Side-chain changes in a nanobody against a bacterial CaMKII association-domain protein

Our target is a protein from a Rhodospirillaceae bacterium that contains a calcium/calmodulin-dependent protein kinase II association domain. Here is its sequence: MKAVEFAANWVGVVNKKSVTQILGLYSESATLLPTFSAVPAKGHNQIETYFRKLLSRDAVAVELDDGSVSVDDISANIRATYGTYTFLYSEQGVQKSFPARFTFVLDTDKLAPIIHHHSSLIPPSP

And here is the starting binder, a nanobody of 114 residues: QVQLVESGGGLVQAEGSLRLSCLVSGDVDDYNSMGWYRQAPGKQREFVARIFWTDVTWYADSVRGRFTISKDNSKKTLYLQMGSLQPEDTAVYYCRLRSLRAYWGQGTQVTVSS

Folding the sequences together gives this model.
């Protein structure tokens, strides 16, 4: 899989709502700085806890912003893939959207290539 | 190899209704979402409605409550039921399917007269 296609794949896997498949994208020692928690998640146990909470939300989905993805070649097997996506979920029957910026640091030699993932809300105004 | 063909566009009076269809052909066993976008003359293409594989739906604020997106996987068809149409809904409507990459139809014209 090309590094530029990884974010679209990640979005598709998350929207299938399988925590096992999501964890299959993260290396065992990966670090996640997640969109909806102030606390970093390190390793599969903490990353699993985060995603189980995220996916328990009503009507939860994520959509990649077309054309937003860029890739930096850091080394022969390390890529920084970054862009924007939007999280969607409902609270008390009201649909809400949360635009976010992401960076994946990918080790392309690994079957579970995410070694670092940072995701943060886009601020509403400076 | 994936093709999307829109139909159902036309001329309709304000407050009228119209149903758009999008036939999907090719090997699309696994997709993330399908949706409708529109482009009015001199404007950028804008999001209208989206339906995810899980049947979660999302609408632009300007059409929420008036339009309904749906799909029929057995017929490989995406629909947009458009009600309470206004002249500002006049545009070319495009079907989109997102898997690892996005696929677009050629568009169907909707014209709403006052």
């Amino acid at each position: 899989m090309k590094a530029v296609e990884f974010a679209a794949n990640w979005v598709g896997v998350v929207n299938k709502k399988s925590v096992t498949q999501i964890l299959g994208l993260y290396s065992e020692s990966a670090t996640l700085l997640p969109t909806f928690s102030a606390v970093p998640a390190k390793g599969h146990n903490q990353i699993e806890t985060y995603f189980r909470k995220l996916l328990s939300r009503d009507a939860v989905a994520v959509e990649l912003d077309d054309g937003s993805v860029s890739v930096d070649d850091i080394s022969a097997n390390i890529r920084a893939t970054y862009g924007t996506y939007t999280f969607l979920y409902s609270e008390q029957g009201v649909q809400k959207s949360f635009p976010a910026r992401f960076t994946f640091v990918l080790d392309t030699d690994k079957l579970a290539p995410i070694i670092h993932h940072h995701s943060s809300l886009i601020p509403p105004s400076p | 190899q994936v093709q999307l063909v829109e139909s159902g566009g036309g001329l309709v009076q304000a407050e009228g209704s119209l149903r758009l269809s999008c036939l999907v052909s090719g090997d699309v066993d696994d997709y993330n979402s399908m949706g409708w976008y529109r482009q009015a003359p001199g404007k950028q293409r804008e999001f209208v409605a989206r339906i995810f594989w899980t049947d979660v739906t999302w609408y632009a604020d300007s059409v929420r409550g008036r339009f309904t997106i749906s799909k029929d996987n057995s017929k490989k068809t995406l629909y947009l039921q458009m009600g309470s149409l206004q002249p500002e809904d006049t545009a070319v409507y495009y079907c989109r399917l997102r898997s690892l990459r996005a696929y677009w139809g050629q568009g169907t014209q909707v014209t709403v007269s006052s």

We number residues sequentially along each chain, without an antibody numbering scheme. Every structure and every change in binding that follows comes from computation, with nothing measured at the bench.

The site spans helices, strands and loops of the target. It includes the acidic E5, E63 and D66, the polar N9, N15 and Q95, and the nonpolar A59, A61 and L88.

The nanobody meets it with all three binding loops. In CDR1, D30 forms a salt bridge with target K16, and N32 hydrogen bonds to target N15. In CDR2, R50 pairs with target E63, while F52, V56 and W58 supply nonpolar contact. In CDR3, R96 reaches target E63 and D66, R98 also pairs with D66, and L100 rests on target N9. Each trial alters the best design so far, which we call the parent.

We begin with three changes in CDR2: R to G at position 50, F to V at position 52 and V to S at position 56. Predicted binding is greatly reduced, and the variant cannot be placed reliably on the target. In the parent, R50 pairs with target E63, F52 lies against target N15, A61, E63 and L88, and V56 covers target A59. All three replacements are smaller, so much of that surface probably goes, though we cannot blame any one of them. We keep the parent.

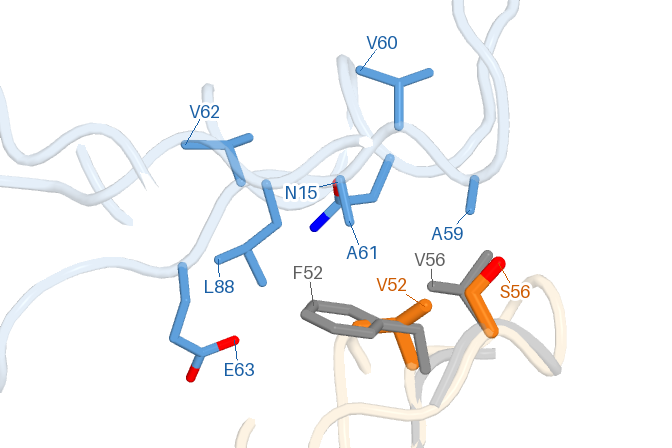
F to V at position 52 and V to S at position 56, laid onto the parent's pose near target N15, A59, A61, E63 and L88, with old side chains gray, new ones orange and target residues blue. In every panel, a dashed line is a polar contact in that particular model; the text counts only contacts that most of the models share.

Next comes V to K at position 56 alone. Again predicted binding is sharply reduced, with no trustworthy pose. Valine offers target A59 a compact hydrocarbon surface. Lysine is long, flexible and charged, and is presumably a poor partner for an alanine methyl group. The valine stays.

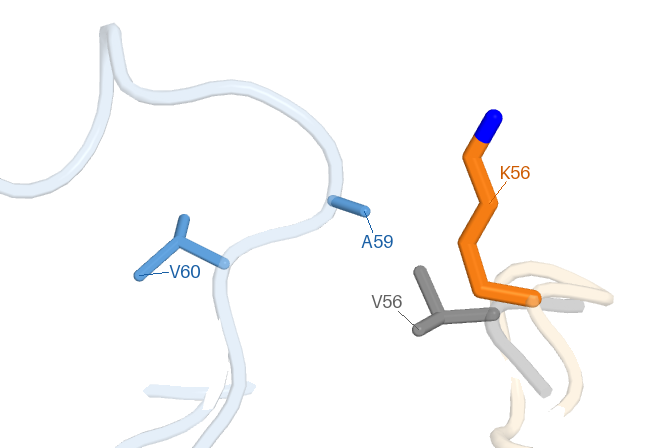
V to K at position 56, beside target A59 and V60.

Moving to CDR3, we try L to D at position 100. Predicted binding is heavily reduced, and the arrangement of the complex becomes uncertain. The leucine lies against target N9, one helical turn from E5. Aspartate offers less packing surface and may bring a negative charge close to that glutamate, and either could explain the loss. We retain the leucine.

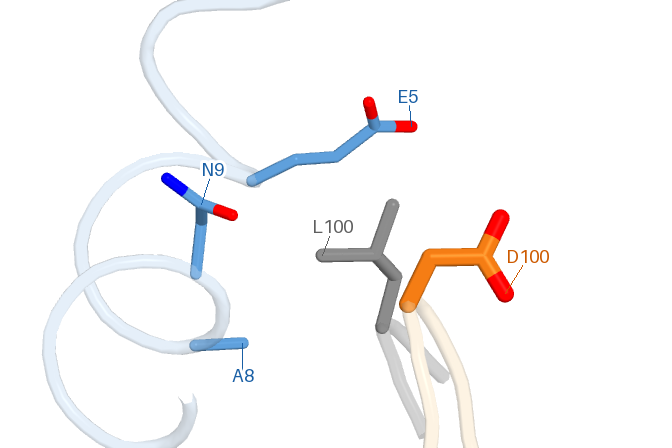
L to D at position 100, with target E5, A8 and N9.

The following trial combines D to E at position 30, S to G at position 33 and R to P at position 50. The result is a large reduction in predicted binding, without a dependable pose. In the parent, D30 pairs with target K16, S33 just grazes target E63, and R50 forms a salt bridge with that same residue. Glutamate preserves the charge, but glycine can loosen a backbone and proline can disrupt a strand. Distortion of the nanobody is plausible, although the effects cannot be separated. All three changes are dropped.

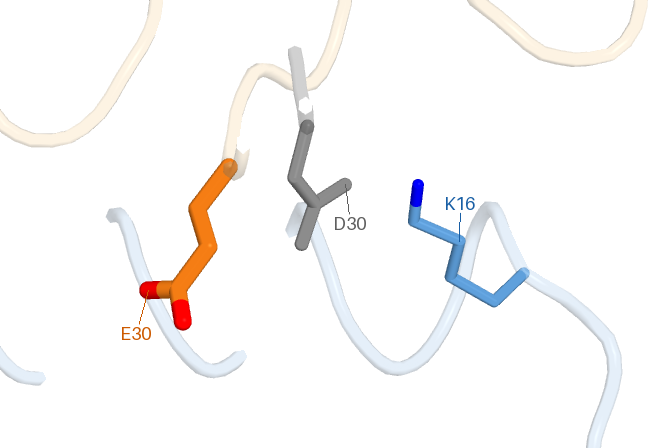
D to E at position 30, laid onto the parent's pose beside target K16.

Now take A to V at position 102, in CDR3. Predicted binding is improved. The alanine has no consistent contact with the target, and the valine only brushes target D66. Next door, however, binder R101 gains a salt bridge with target E5. The branched valine may therefore act indirectly, settling the loop so that its neighbor reaches a partner. This variant becomes the parent.

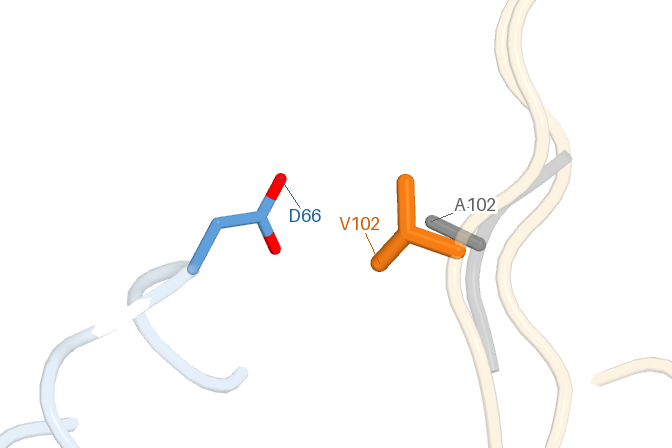
A to V at position 102, near target D66.

In the same loop, S to H at position 99 leaves predicted binding essentially unchanged. Both side chains make only glancing contact with target A8. The position seems to have room for a ring but little for that ring to engage, so we continue with serine.

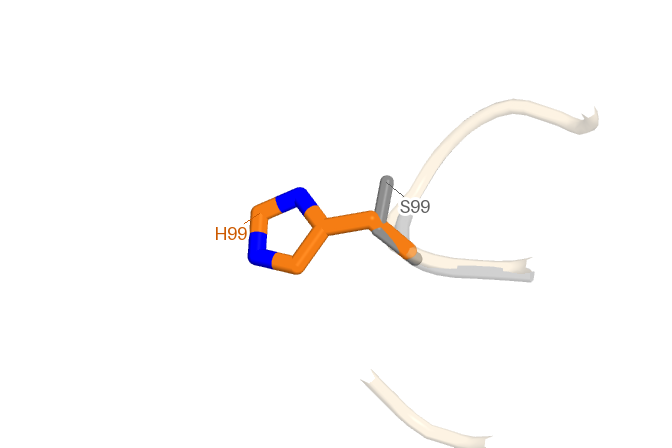
S to H at position 99, with no target residue close enough to be drawn.

Back in CDR2, we try F to H at position 52. Predicted binding is reduced by a wide margin, and no convincing pose emerges. Phenylalanine spans target N15, A61, E63 and L88, at the center of the site. Histidine is also aromatic, but it is smaller and more polar, and it probably covers this partly nonpolar patch less well. The parent stands.

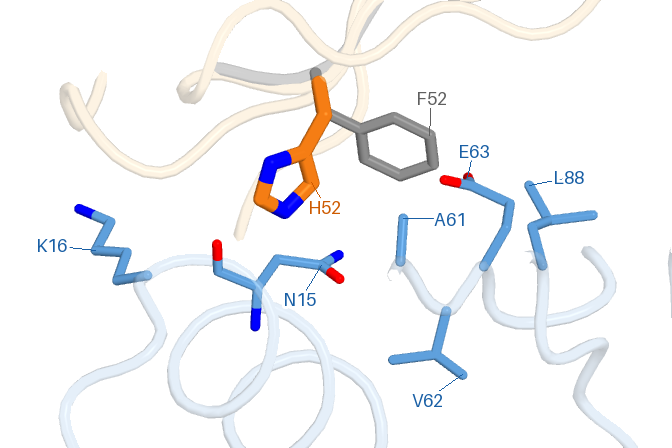
F to H at position 52, laid onto the parent's pose among target N15, A61, E63 and L88.

Our next change is R to I at position 50, and predicted binding is improved. The isoleucine still lies against target E63, although it cannot form the arginine's salt bridge. Meanwhile binder R98 gains a salt bridge to E63. It appears that this glutamate can take its positive partner from elsewhere in the nanobody while position 50 supplies packing. We carry I50 forward together with V102.

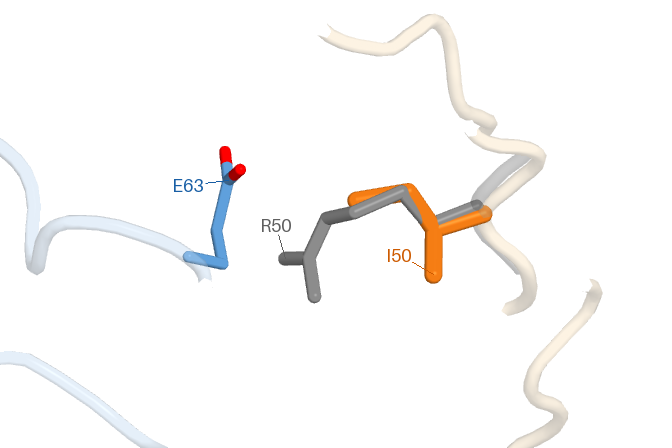
R to I at position 50, beside target E63.

On that parent we make F to Y at position 52. Predicted binding is strongly reduced, and the model finds no reliable placement. Tyrosine adds just a hydroxyl to the ring that sits among target N15, A61, E63 and L88. A hydroxyl at an interface needs both room and a hydrogen-bonding partner, and with these particular neighbors it may lack one of them. The change is set aside.

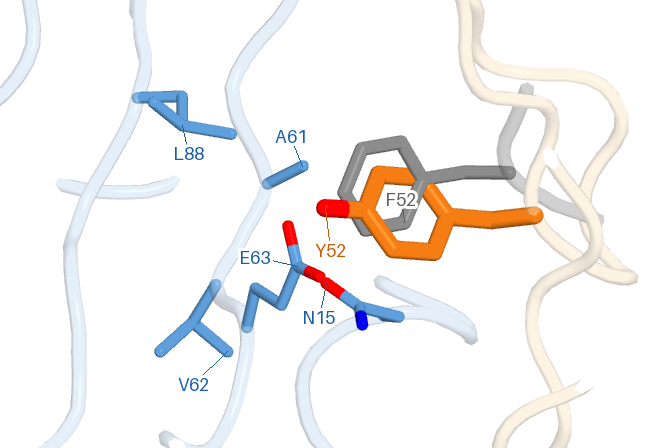
F to Y at position 52, with target N15, A61, V62, E63 and L88.

With W to Y at position 58, predicted binding is greatly reduced. Tryptophan lies across target L88, Q95, K96 and S97. Tyrosine holds on to L88 and Q95, loses the other two, and hydrogen bonds to the backbone of target A59 and Y89. In this parent, the new bonds apparently do not make up for the broader ring, and we stay with tryptophan.

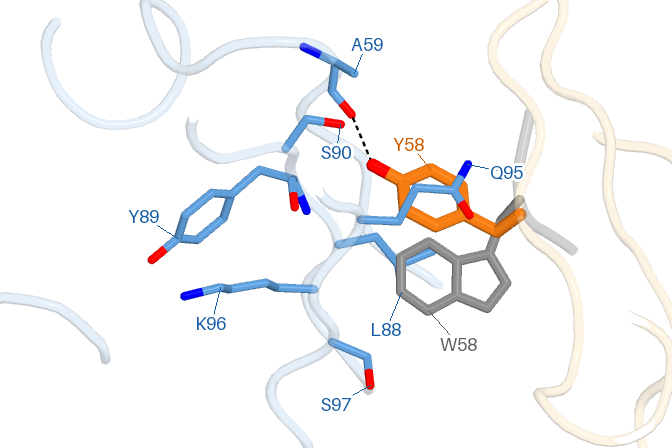
W to Y at position 58, with target A59, L88, Y89, Q95, K96 and S97.

We then combine I to R at position 50, W to Y at position 58 and Y to W at position 59. Predicted binding is reduced. R50 recovers its salt bridge with target E63, Y58 makes the same exchange of packing for backbone hydrogen bonds, and W59 rests on target Q95, which the tyrosine only grazed. Elsewhere, target E63 loses a hydrogen bond from binder N32 and its contact with binder F52. The setback is milder than with Y58 alone, so the other two changes may compensate in part. None is kept.

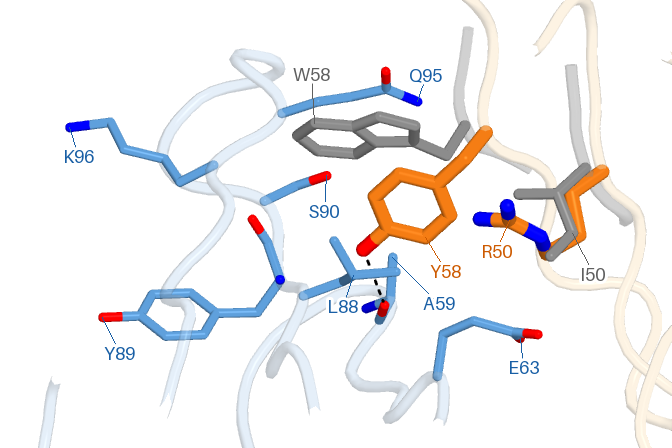
W to Y at position 58 and I to R at position 50, with target A59, E63, L88, Y89, Q95 and K96.

Another trial brings together N to D at position 32, I to R at position 50 and F to Y at position 52. Here predicted binding is improved. Like the asparagine, D32 touches target G12 and hydrogen bonds to target N15, and it now packs against N15 too. It gives up a hydrogen bond to target E63 and places a like charge nearby. R50 restores a salt bridge to E63. Y52 keeps contact with target N15 and A61, no longer packs against E63 or L88, and hydrogen bonds to E63 instead. Also lost are the hydrogen bond from binder S33 to target E63, and the packing of binder R98 and L100 against target L64 and A8, respectively.

Notice that tyrosine at 52 lowered predicted binding on its own, and that isoleucine had outperformed arginine at 50. Perhaps the arginine offsets the aspartate's charge while holding target E63 where the hydroxyl can reach it. We cannot credit any single change, and all three enter the new parent.

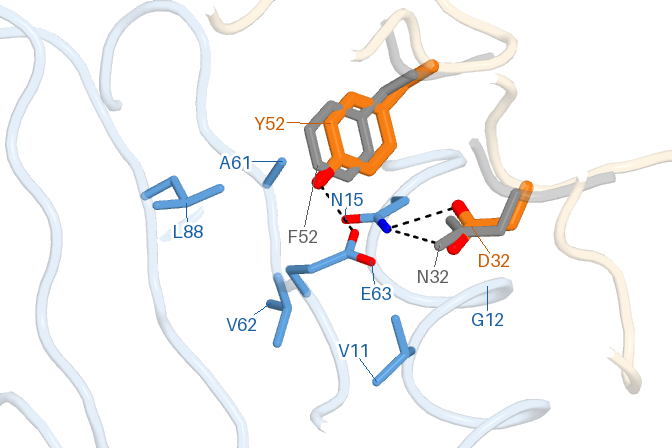
F to Y at position 52 and N to D at position 32, with target G12, N15, A61, E63 and L88.

From there we try D to Q at position 32, W to Y at position 58 and V to R at position 102. Predicted binding is severely reduced, leaving no credible pose. The short aspartate fits against target G12 and N15, where a longer glutamine might be crowded. The other changes shrink the ring over target L88, Q95 and K96 and put a long, charged side chain at the loop position near target D66. This trial alone cannot tell us which matters, and the parent is retained.

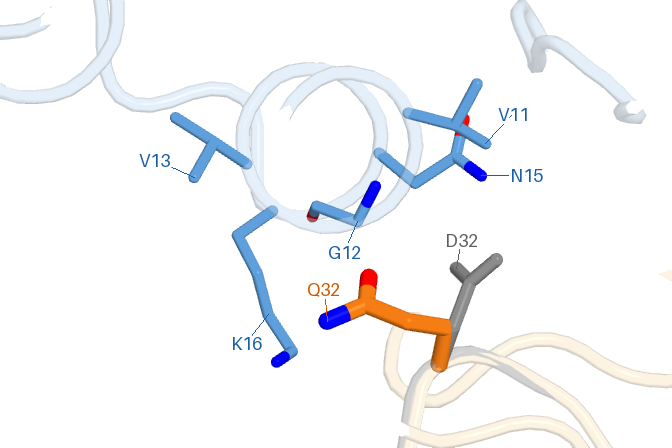
D to Q at position 32, laid onto the parent's pose beside target G12, N15 and K16.

Changing V to I at position 56 leaves predicted binding about the same. Both residues rest on target A59, and the extra carbon finds no new partner. Set beside the lysine result, this suggests a preference for branched, nonpolar side chains with some latitude in size. We keep valine.

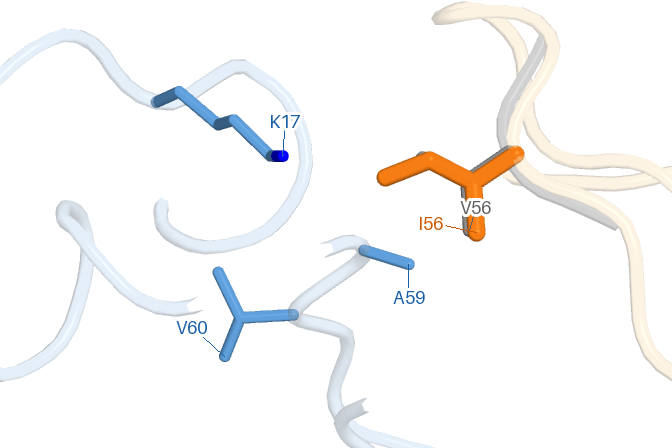
V to I at position 56, near target K17, A59 and V60.

We return to W to Y at position 58, alone on the current parent, and predicted binding is effectively unchanged. Tyrosine again touches target L88 and Q95 and hydrogen bonds to the backbone of A59 and Y89, while giving up K96. In this parent the tryptophan already lacks its contact with target S97, so there may be less to lose, though the contacts do not fully explain the difference. The result also points toward position 32 or 102 in the earlier three-change loss on this parent. Tryptophan remains.

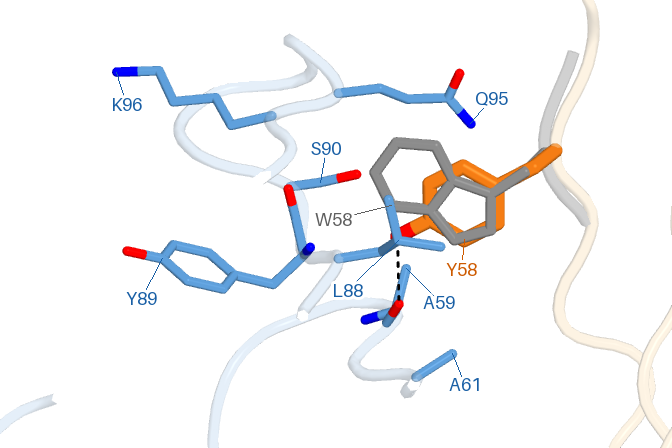
W to Y at position 58, with target A59, A61, L88, Y89, Q95 and K96.

For T to I at position 57, predicted binding is much as before. Either residue makes a backbone hydrogen bond with target Q95, and such a bond need not depend on the side chain. We leave the threonine in place.

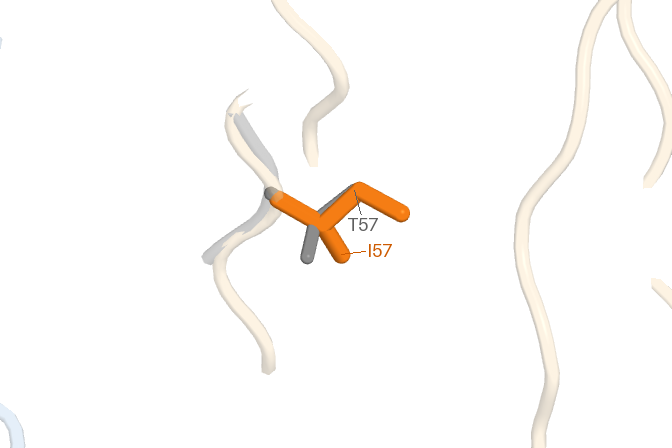
T to I at position 57, with no target residue near enough to be shown.

With W to M at position 58, predicted binding is greatly reduced. Methionine still touches target L88 and Q95 but loses K96. Tyrosine loses that contact too, yet it has a flat ring and adds hydrogen bonds, while methionine offers neither. Being nonpolar is apparently not enough here, and the parent stands.

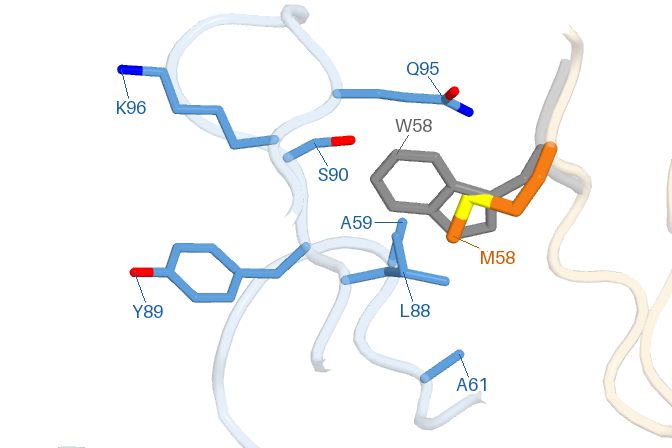
W to M at position 58, with target A59, L88, Y89, Q95 and K96.

The best design overall therefore differs from the start by N to D at position 32, F to Y at position 52 and A to V at position 102, with arginine back at 50. Its predicted binding is greatly improved over the start, and its interface is modelled with confidence. Its sequence is: QVQLVESGGGLVQAEGSLRLSCLVSGDVDDYDSMGWYRQAPGKQREFVARIYWTDVTWYADSVRGRFTISKDNSKKTLYLQMGSLQPEDTAVYYCRLRSLRVYWGQGTQVTVSS

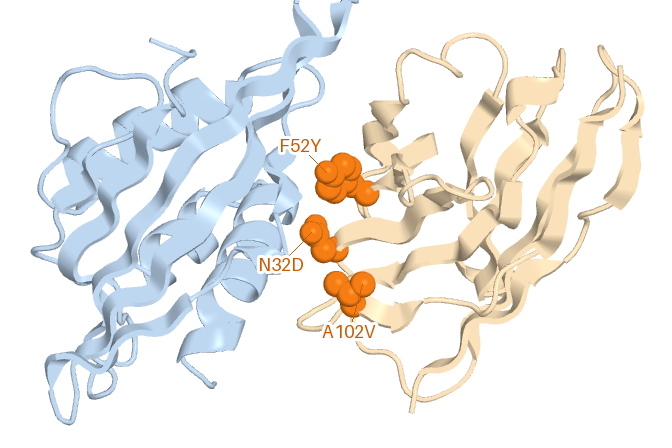
The final complex, with the target pale blue, the binder pale orange and the side chains that differ from the start as orange spheres.

So what does this target want from a binder? The predictions favor arginines facing its acidic residues: binder R96 and R98 at target E63 and D66, and binder R101 at target E5, with valine at 102 possibly supporting the loop. Binder positions 32, 50 and 52 are best chosen as a set around target N15 and E63. Asparagine, isoleucine and phenylalanine do well together, and aspartate, arginine and tyrosine do better.

The predictions also favor valine or isoleucine at binder position 56 against target A59, leucine at 100 against target N9, and an aromatic ring at 58 over target L88 and Q95, where tryptophan is more dependable than tyrosine. Binder positions 57 and 99 tolerate the changes tried. What they argue against is lysine at 56, aspartate at 100, histidine at 52, methionine at 58, and tyrosine at 52 without the neighbors that seem to accommodate it.